A histidine sat in the middle of the site, on a helix whose exposed face mixed nonpolar side chains with polar and charged ones, next to a loop and a strand. This surface belonged to the target, a dodecin domain-containing protein from Mycobacterium, and the binder was a nanobody of 122 residues. Every structure and outcome described here was computed, and none was measured.

Target sequence: MADQPEVRSDKITVPQRMDANHVRALAMQKAQHKVRRGHRVADLQLGDSTPAGGDDVQWSFTYRVV

Starting nanobody: QWQLVESGGGLVQAGGSLRLSCTASGFTVSDHSFGWYRQTAGNEREWVAFIDIDGSTNYADSVKGRFTISRDNAKNTVYLQMNSLKPEDTAVYYCATFVITPNSPSDVITYWGQGTPVTVSS

Modelled complex:
Amino acid sequence: MADQPEVRSDKITVPQRMDANHVRALAMQKAQHKVRRGHRVADLQLGDSTPAGGDDVQWSFTYRVV
Amino acid sequence: QWQLVESGGGLVQAGGSLRLSCTASGFTVSDHSFGWYRQTAGNEREWVAFIDIDGSTNYADSVKGRFTISRDNAKNTVYLQMNSLKPEDTAVYYCATFVITPNSPSDVITYWGQGTPVTVSS
Repeated sequence: MADQPEVRSDKITVPQRMDANHVRALAMQKAQHKVRRGHRVADLQLGDSTPAGGDDVQWSFTYRVV
Repeated sequence: QWQLVESGGGLVQAGGSLRLSCTASGFTVSDHSFGWYRQTAGNEREWVAFIDIDGSTNYADSVKGRFTISRDNAKNTVYLQMNSLKPEDTAVYYCATFVITPNSPSDVITYWGQGTPVTVSS
């Protein structure tokens, strides 16, 4: 029986309001830095964004580790 | 040292065209995503166009069908072709790239050019 994919939540703060597809690309890069060798990020989904001071915007996101 | 330098701005009549260039030094443009942004006095920078590493593109609704982002890897340059220009396109145009900072409390380092002004007259 295969293990279930691990689901994680994280946040990314970007320096201004950006196109959501660009934010997703950056979130993918952040998540890929955090997974172990031999595992990959899948099904990354952006959640809500909120102001984070100055021009910064913080986005939530989830992904699976496979 | 990473730098971005925009060029190609100027004064143009409505309906005209301009091609903006963003030349990178210190890194390879094909390894990064890029955005074009524009700003008028007293306002936030407005996103205009985006090109991802795989070459896929997106545009703000206000410029779709008139502007095209592209890159030339041999010249290490990203372009914004602006056609059918309108007075409301008047702004300072910036190119930018955004880099994730691994193992750091900061998420993103932004590299901006100094901007190239575009004025569209009636």

Residues are numbered sequentially along each chain, not by an antibody scheme. In the starting model, binder F50 in CDR2 and F98 in CDR3 both rested on that histidine, target H22. Further along CDR3, I100 lay on the target helix, V108 touched target I12 and P15, and D107 paired with target K30. Each candidate was made from the best design so far, called the reference, and compared with it.

## Candidate 1: D54W+P102I

D54W+P102I rendered the nanobody more potent in its predicted binding. In CDR2, D54 had made no lasting contact, whereas the tryptophan lay across target A25, M28 and Q29. A broad ring suits such a patch, where a small alanine leaves room beside longer side chains. In CDR3, P102 had touched target H33, but its replacement found no steady partner, and binder I100 lost H33 too.

Elsewhere, binder D52 reached target A25, and binder E44 formed a salt bridge with target R17. The tryptophan seemed the likelier source of the gain, although this pair could not establish that. Both mutations were carried forward.

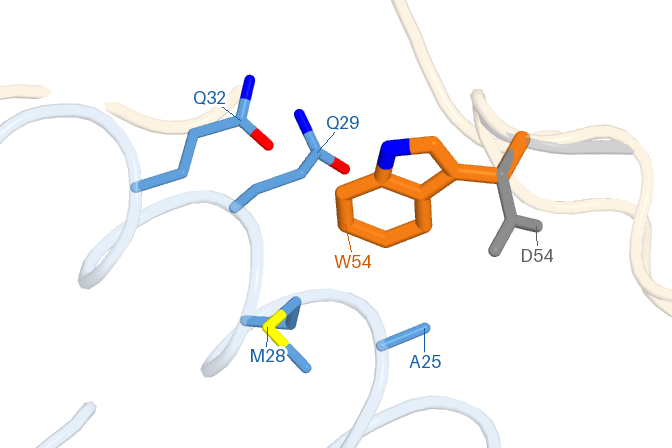
D54W beside target A25, M28, Q29 and Q32, with the old binder laid onto the new pose, the old side chain gray, the new one orange and target residues blue. Dashes in these pictures mark polar contacts in a single prediction; the discussion ignores those that don't recur across predictions.

## Candidate 2: W54V+S56G

With W54V+S56G, predicted binding suffered. The short valine kept none of the tryptophan's packing, and binder I100 came away from target Q29. Binder position 56, also in CDR2, made no steady contact as serine or glycine. Lost coverage of the helix was a plausible cause, though glycine may also have loosened the loop. The reference stood.

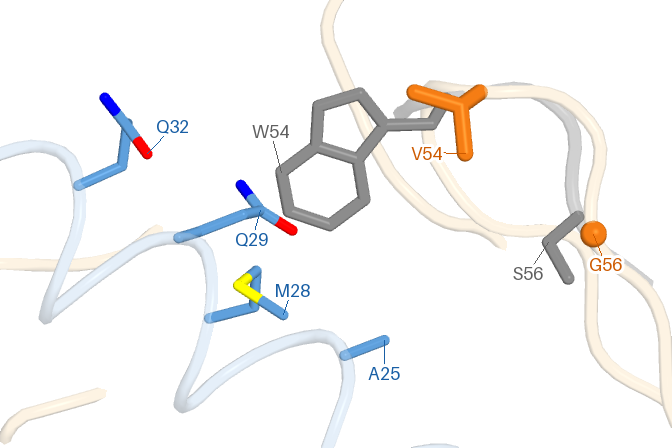
W54V+S56G, shown with target A25, M28, Q29 and Q32.

## Candidate 3: N58D+I100V

N58D+I100V improved the modelled affinity. In CDR2, N58 had only grazed target D19 and N21. The aspartate formed a hydrogen bond to target H22, in place of one from binder S33, despite lying near the like charge of target D19. In CDR3, the smaller V100 kept target L26 and Q29 and added K30.

Binder W47 also shifted from target D19 to H22, binder F50 gained target A25, and the backbone of binder D31 bonded to target Q29. Neither mutation could be credited alone, and both entered the reference.

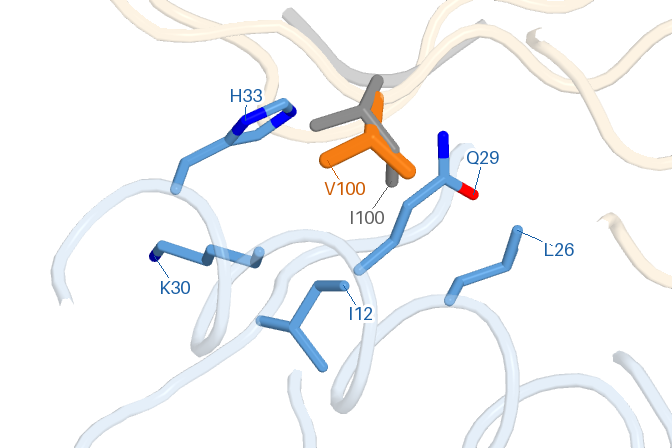
I100V among target I12, L26, Q29, K30 and H33.

## Candidate 4: F50N+D52N

The F50N+D52N mutations severely compromised predicted affinity. In the reference, these CDR2 residues both touched target A25, and F50 also covered target H22. The candidate could not be placed reliably on the target, so its contacts were unknown. Trading an aromatic ring for a small amide while removing a nearby charge may have undermined this patch. Neither mutation was kept.

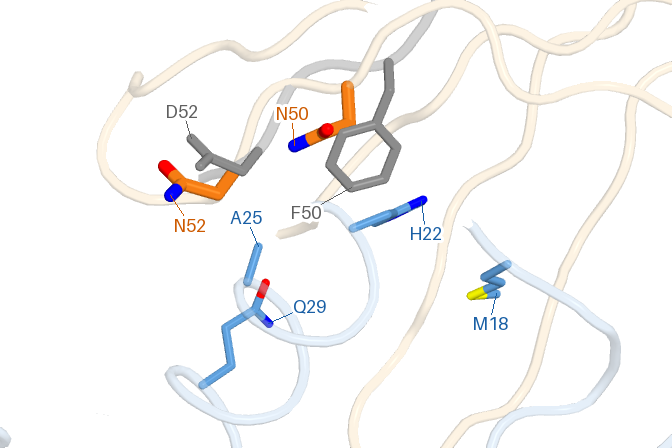
F50N+D52N, shown with target M18, H22, A25 and Q29.

## Candidate 5: S33P+W54G

With S33P+W54G, computed binding went down sharply. Glycine left no side chain to cover target A25, M28 and Q29. In CDR1, binder S33 had brushed target L26 and Q29, and the proline brushed only Q29. Binder D31 and D52 lost their holds on the helix, and new hydrogen bonds to target H22 and N21 evidently did not compensate. Both mutations alter backbone flexibility, so either might have reshaped a loop. The pair was discarded.

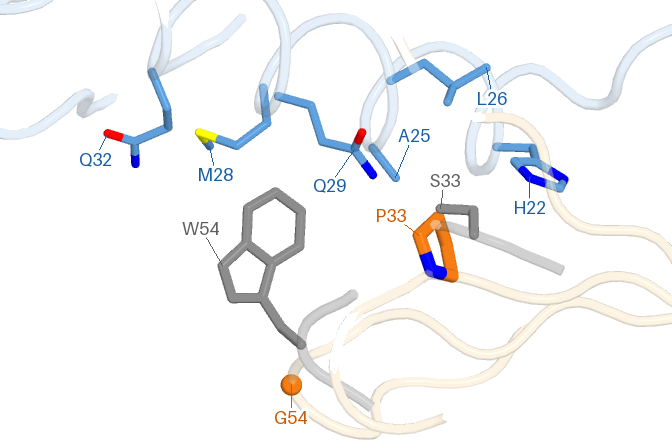
S33P+W54G near target H22, A25, L26, M28, Q29 and Q32.

## Candidate 6: F50M+F98M

F50M+F98M made the nanobody a far less potent binder in the prediction. Binder F50 had covered target H22 and A25, while F98 had sat against target M18 and L26. Methionine is also nonpolar, but it lacks the flat, rigid face of a ring. No trustworthy arrangement of the complex emerged to show which replacement mattered, and the reference was retained.

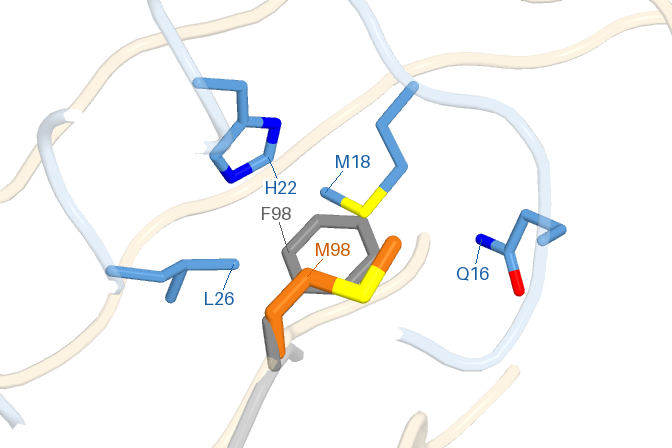
F98M beside target Q16, M18, H22 and L26.

## Candidate 7: S106R

In the case of S106R, predicted binding improved. This CDR3 serine had no regular partner, but the long, positively charged arginine reached target D56 and formed a salt bridge. Binder V100 also gained contact with target H33. As the only mutation, S106R earned the credit, most plausibly through the new charge pair, and it joined the reference.

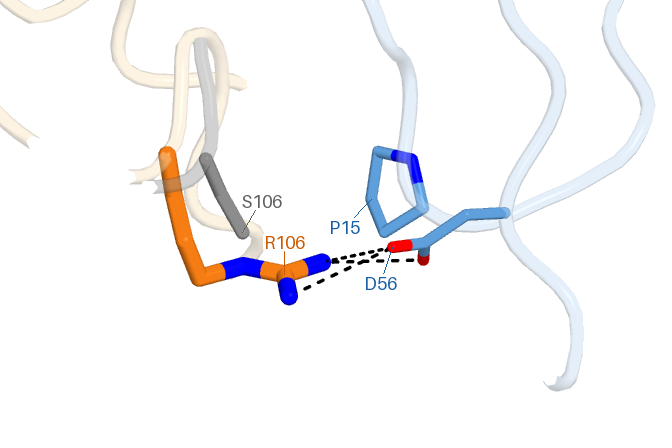
S106R with target P15 and D56.

## Candidate 8: V100I+R106S

V100I+R106S greatly weakened the expected affinity. Returning to serine broke the salt bridge with target D56 and left only glancing contacts. The isoleucine still lay on target L26, Q29 and K30, but neither it nor binder I102 held target H33. The result agreed with a useful role for R106, although the isoleucine may have shared the blame. Both reversions were dropped.

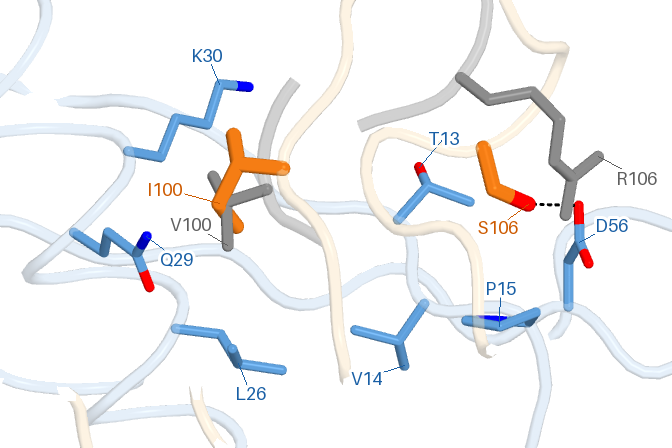
V100I+R106S, shown with target T13, V14, P15, L26, Q29, K30 and D56.

## Candidate 9: W54E

The W54E mutation compromised predicted affinity. Glutamate kept none of the packing on target A25, M28 and Q29, and no other contact changed. A carboxylate favors water, and this uncharged patch probably offered little in exchange. The reference kept its tryptophan.

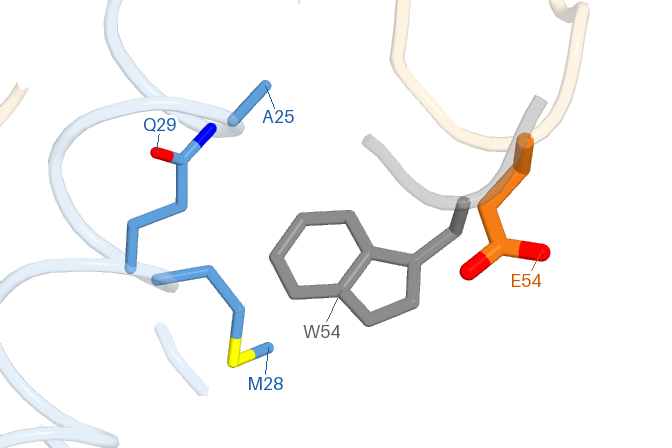
W54E beside target A25, M28 and Q29.

## Candidate 10: W54L

With W54L, modelled binding stayed about where it was. Yet leucine, like valine and glutamate, made no steady contact with target A25, M28 or Q29, so the contacts did not explain the result. A fairly large nonpolar side chain may have been enough here, even without persistent packing. The reference was unchanged.

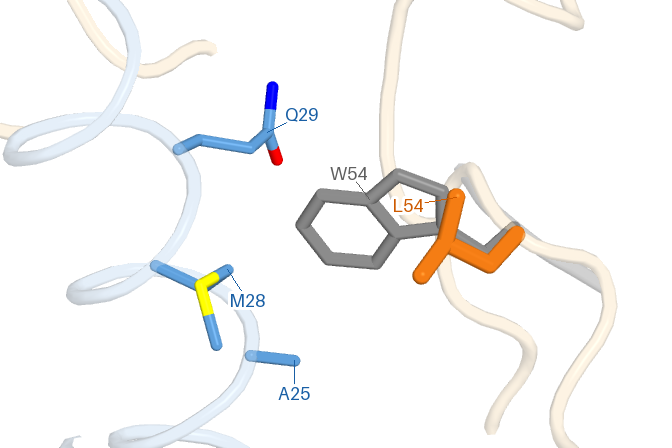
W54L beside target A25, M28 and Q29.

## Candidate 11: D58Y+V100Q

D58Y+V100Q rendered predicted binding far less potent. The tyrosine leaned on target N21 and gave up the aspartate's hydrogen bond to target H22. The glutamine bonded to the backbone of target L26 and still touched Q29, but lost the valine's packing on L26, K30 and H33. Binder W54, I102 and V108 also shed contacts. A new hydrogen bond apparently could not repay these combined losses, and the pair was set aside.

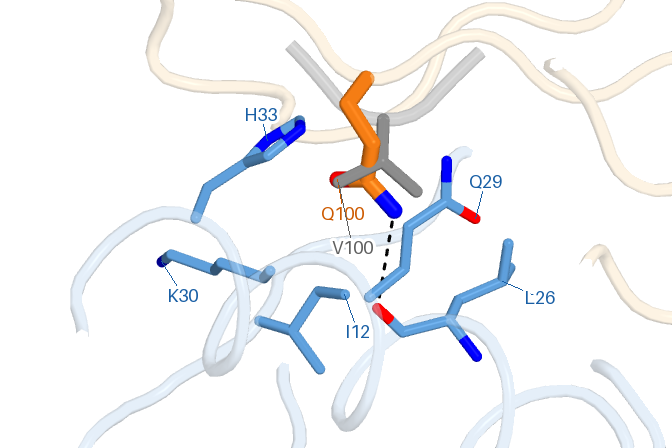
V100Q among target I12, L26, Q29, K30 and H33.

## Candidate 12: T101Y+I102H

As for T101Y+I102H, computed binding suffered. In CDR3, T101 had skimmed target H33, and the tyrosine found no stable contact. Binder I102, which by now rested on H33, gave way to a histidine that did the same, while binder V100 lost that contact. These modest shifts did not clearly account for the decline. Neither mutation was adopted.

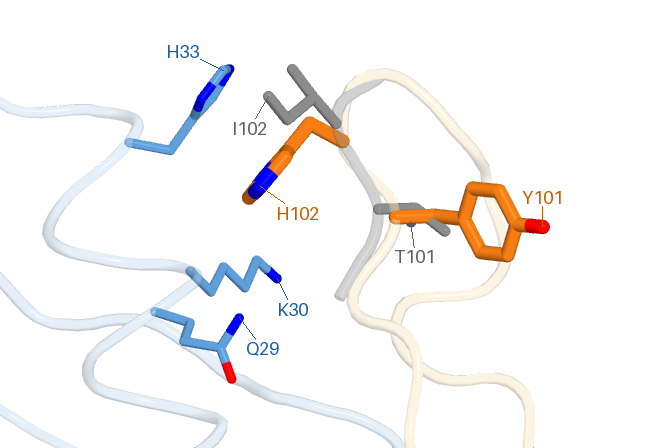
T101Y+I102H near target Q29, K30 and H33.

## Candidate 13: F50Q+V108I

F50Q+V108I weakened predicted affinity by a wide margin. The glutamine touched and hydrogen-bonded to target H22 but lost A25. Around that histidine, binder S33 and F98 moved in as W47 and D58 let go. Binder V108 had fitted among target I12, V14, P15 and L26, and the larger isoleucine lost I12. Crowding there or added polarity at binder position 50 could have been responsible. The reference remained.

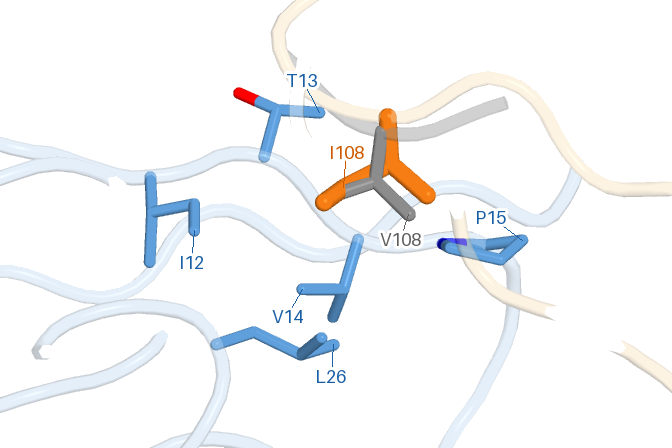
V108I among target I12, T13, V14, P15 and L26.

## Candidate 14: D107N

The D107N mutation heavily compromised modelled affinity. Asparagine, similar in shape to aspartate, preserved the packing on target I12 and K30 and the hydrogen bond to the backbone of target T13. Backbone pairing with T13 even increased. However, the neutral amide could not keep the salt bridge with K30, which pointed to charge as the important feature. Binder Y37 also lost its bond to target Q16, and V100 slipped off target H33. The aspartate was kept.

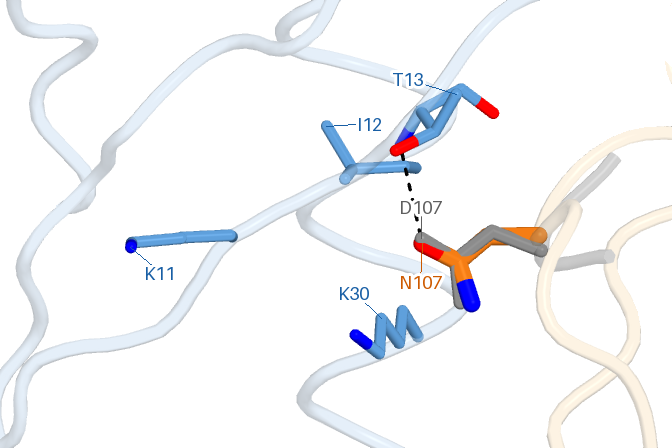
D107N with target K11, I12, T13 and K30.

## Candidate 15: R106H+V108T

With R106H+V108T, predicted binding fell steeply. Histidine, shorter than arginine and mostly neutral, scarcely reached target D56 and formed no salt bridge. Threonine kept target I12 and bonded to the backbone of T13, but lost V14, P15 and L26, nonpolar neighbors poorly suited to a hydroxyl group. The effects could not be separated, and both mutations were left behind.

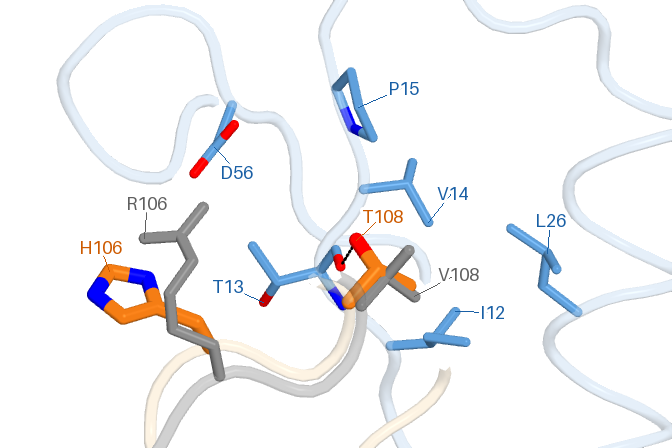
R106H+V108T, shown with target I12, T13, V14, P15, L26 and D56.

## Candidate 16: D58E+V108F

D58E+V108F left the nanobody much less potent in computed binding. No dependable model of the complex was obtained. Glutamate lengthened the side chain that had bonded to target H22, while phenylalanine brought a large ring to the place where valine had nestled between the target's strand and helix. Overfilling that space was a reasonable but unconfirmed explanation. The reference held.

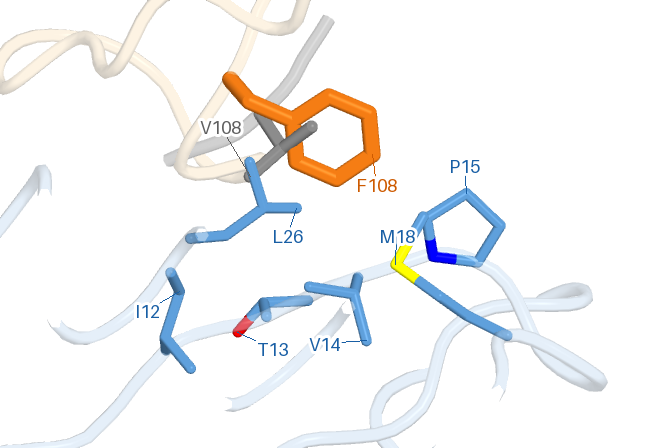
V108F among target I12, T13, V14, P15, M18 and L26.

## Candidate 17: F50M

For F50M alone, predicted binding was essentially unaffected. Methionine stayed on target H22 but lost A25. Binder S33 engaged that histidine as W47 and D58 released it, suggesting that it could accept different sets of partners. This tolerance implied that the large drop with F50M+F98M had come from F98M or from the combination. With no clear gain, F50 stayed.

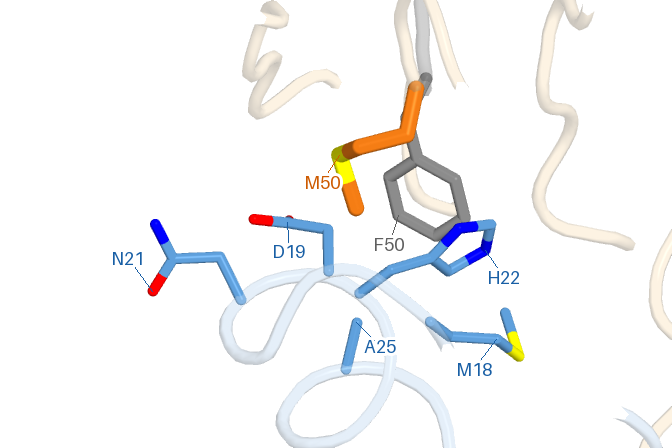
F50M near target M18, D19, N21, H22 and A25.

## Candidate 18: W54G

W54G greatly weakened predicted affinity. The packing on target A25, M28 and Q29 vanished, and the effects spread: binder Y37 lost its bond to target Q16, while binder W47 and D58 moved from target H22 to D19 and N21, respectively. Glycine was therefore damaging even without S33P, perhaps because it both removed nonpolar bulk and loosened CDR2. It was not retained.

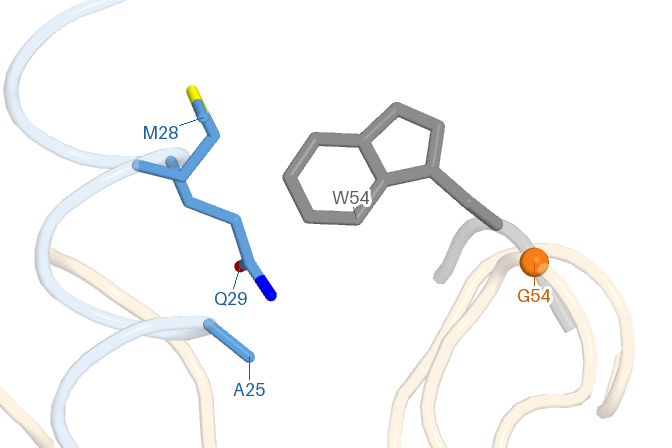
W54G beside target A25, M28 and Q29.

## The resulting design

The best design overall was candidate 7, carrying D54W+N58D+I100V+P102I+S106R. Its predicted binding was far better than that of the starting nanobody, and its interface was modelled with confidence.

Final nanobody: QWQLVESGGGLVQAGGSLRLSCTASGFTVSDHSFGWYRQTAGNEREWVAFIDIWGSTDYADSVKGRFTISRDNAKNTVYLQMNSLKPEDTAVYYCATFVVTINSPRDVITYWGQGTPVTVSS

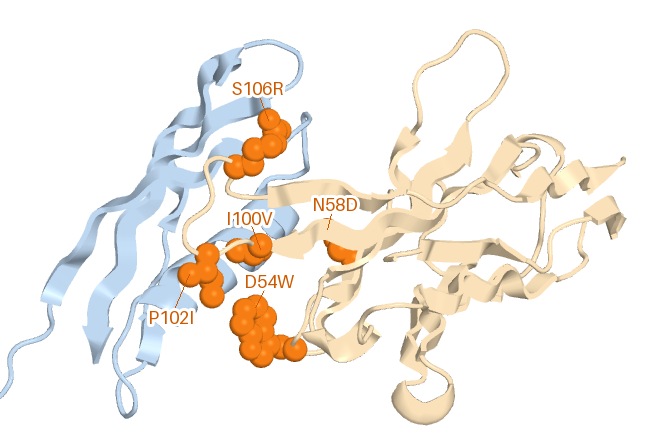
The whole final complex, with the target pale blue, the binder pale orange and the side chains that differ from the start as orange spheres.

## What this target wanted from a binder

The predictions favored nonpolar packing along the target helix, supported by salt bridges from CDR3. Single mutations gave the clearest evidence: a negative charge at binder position 107 for target K30, an arginine at 106 for target D56, and a large nonpolar residue at 54. Tryptophan there covered target A25, M28 and Q29, although leucine fared about as well. At binder position 50, either phenylalanine or methionine served against target H22.

Paired mutations gave less certain support to binder F98 against target M18 and L26, V100 along the helix, D58 beside target H22, and a compact V108 among target I12, V14, P15 and L26.

The predictions argued against neutralizing binder D107 or placing glycine or glutamate at 54. More tentatively, they disfavored valine at 54, polar amides at 50 or 100, and larger or more polar side chains at 108. Added hydrogen bonds did not rescue candidates that had given up a salt bridge.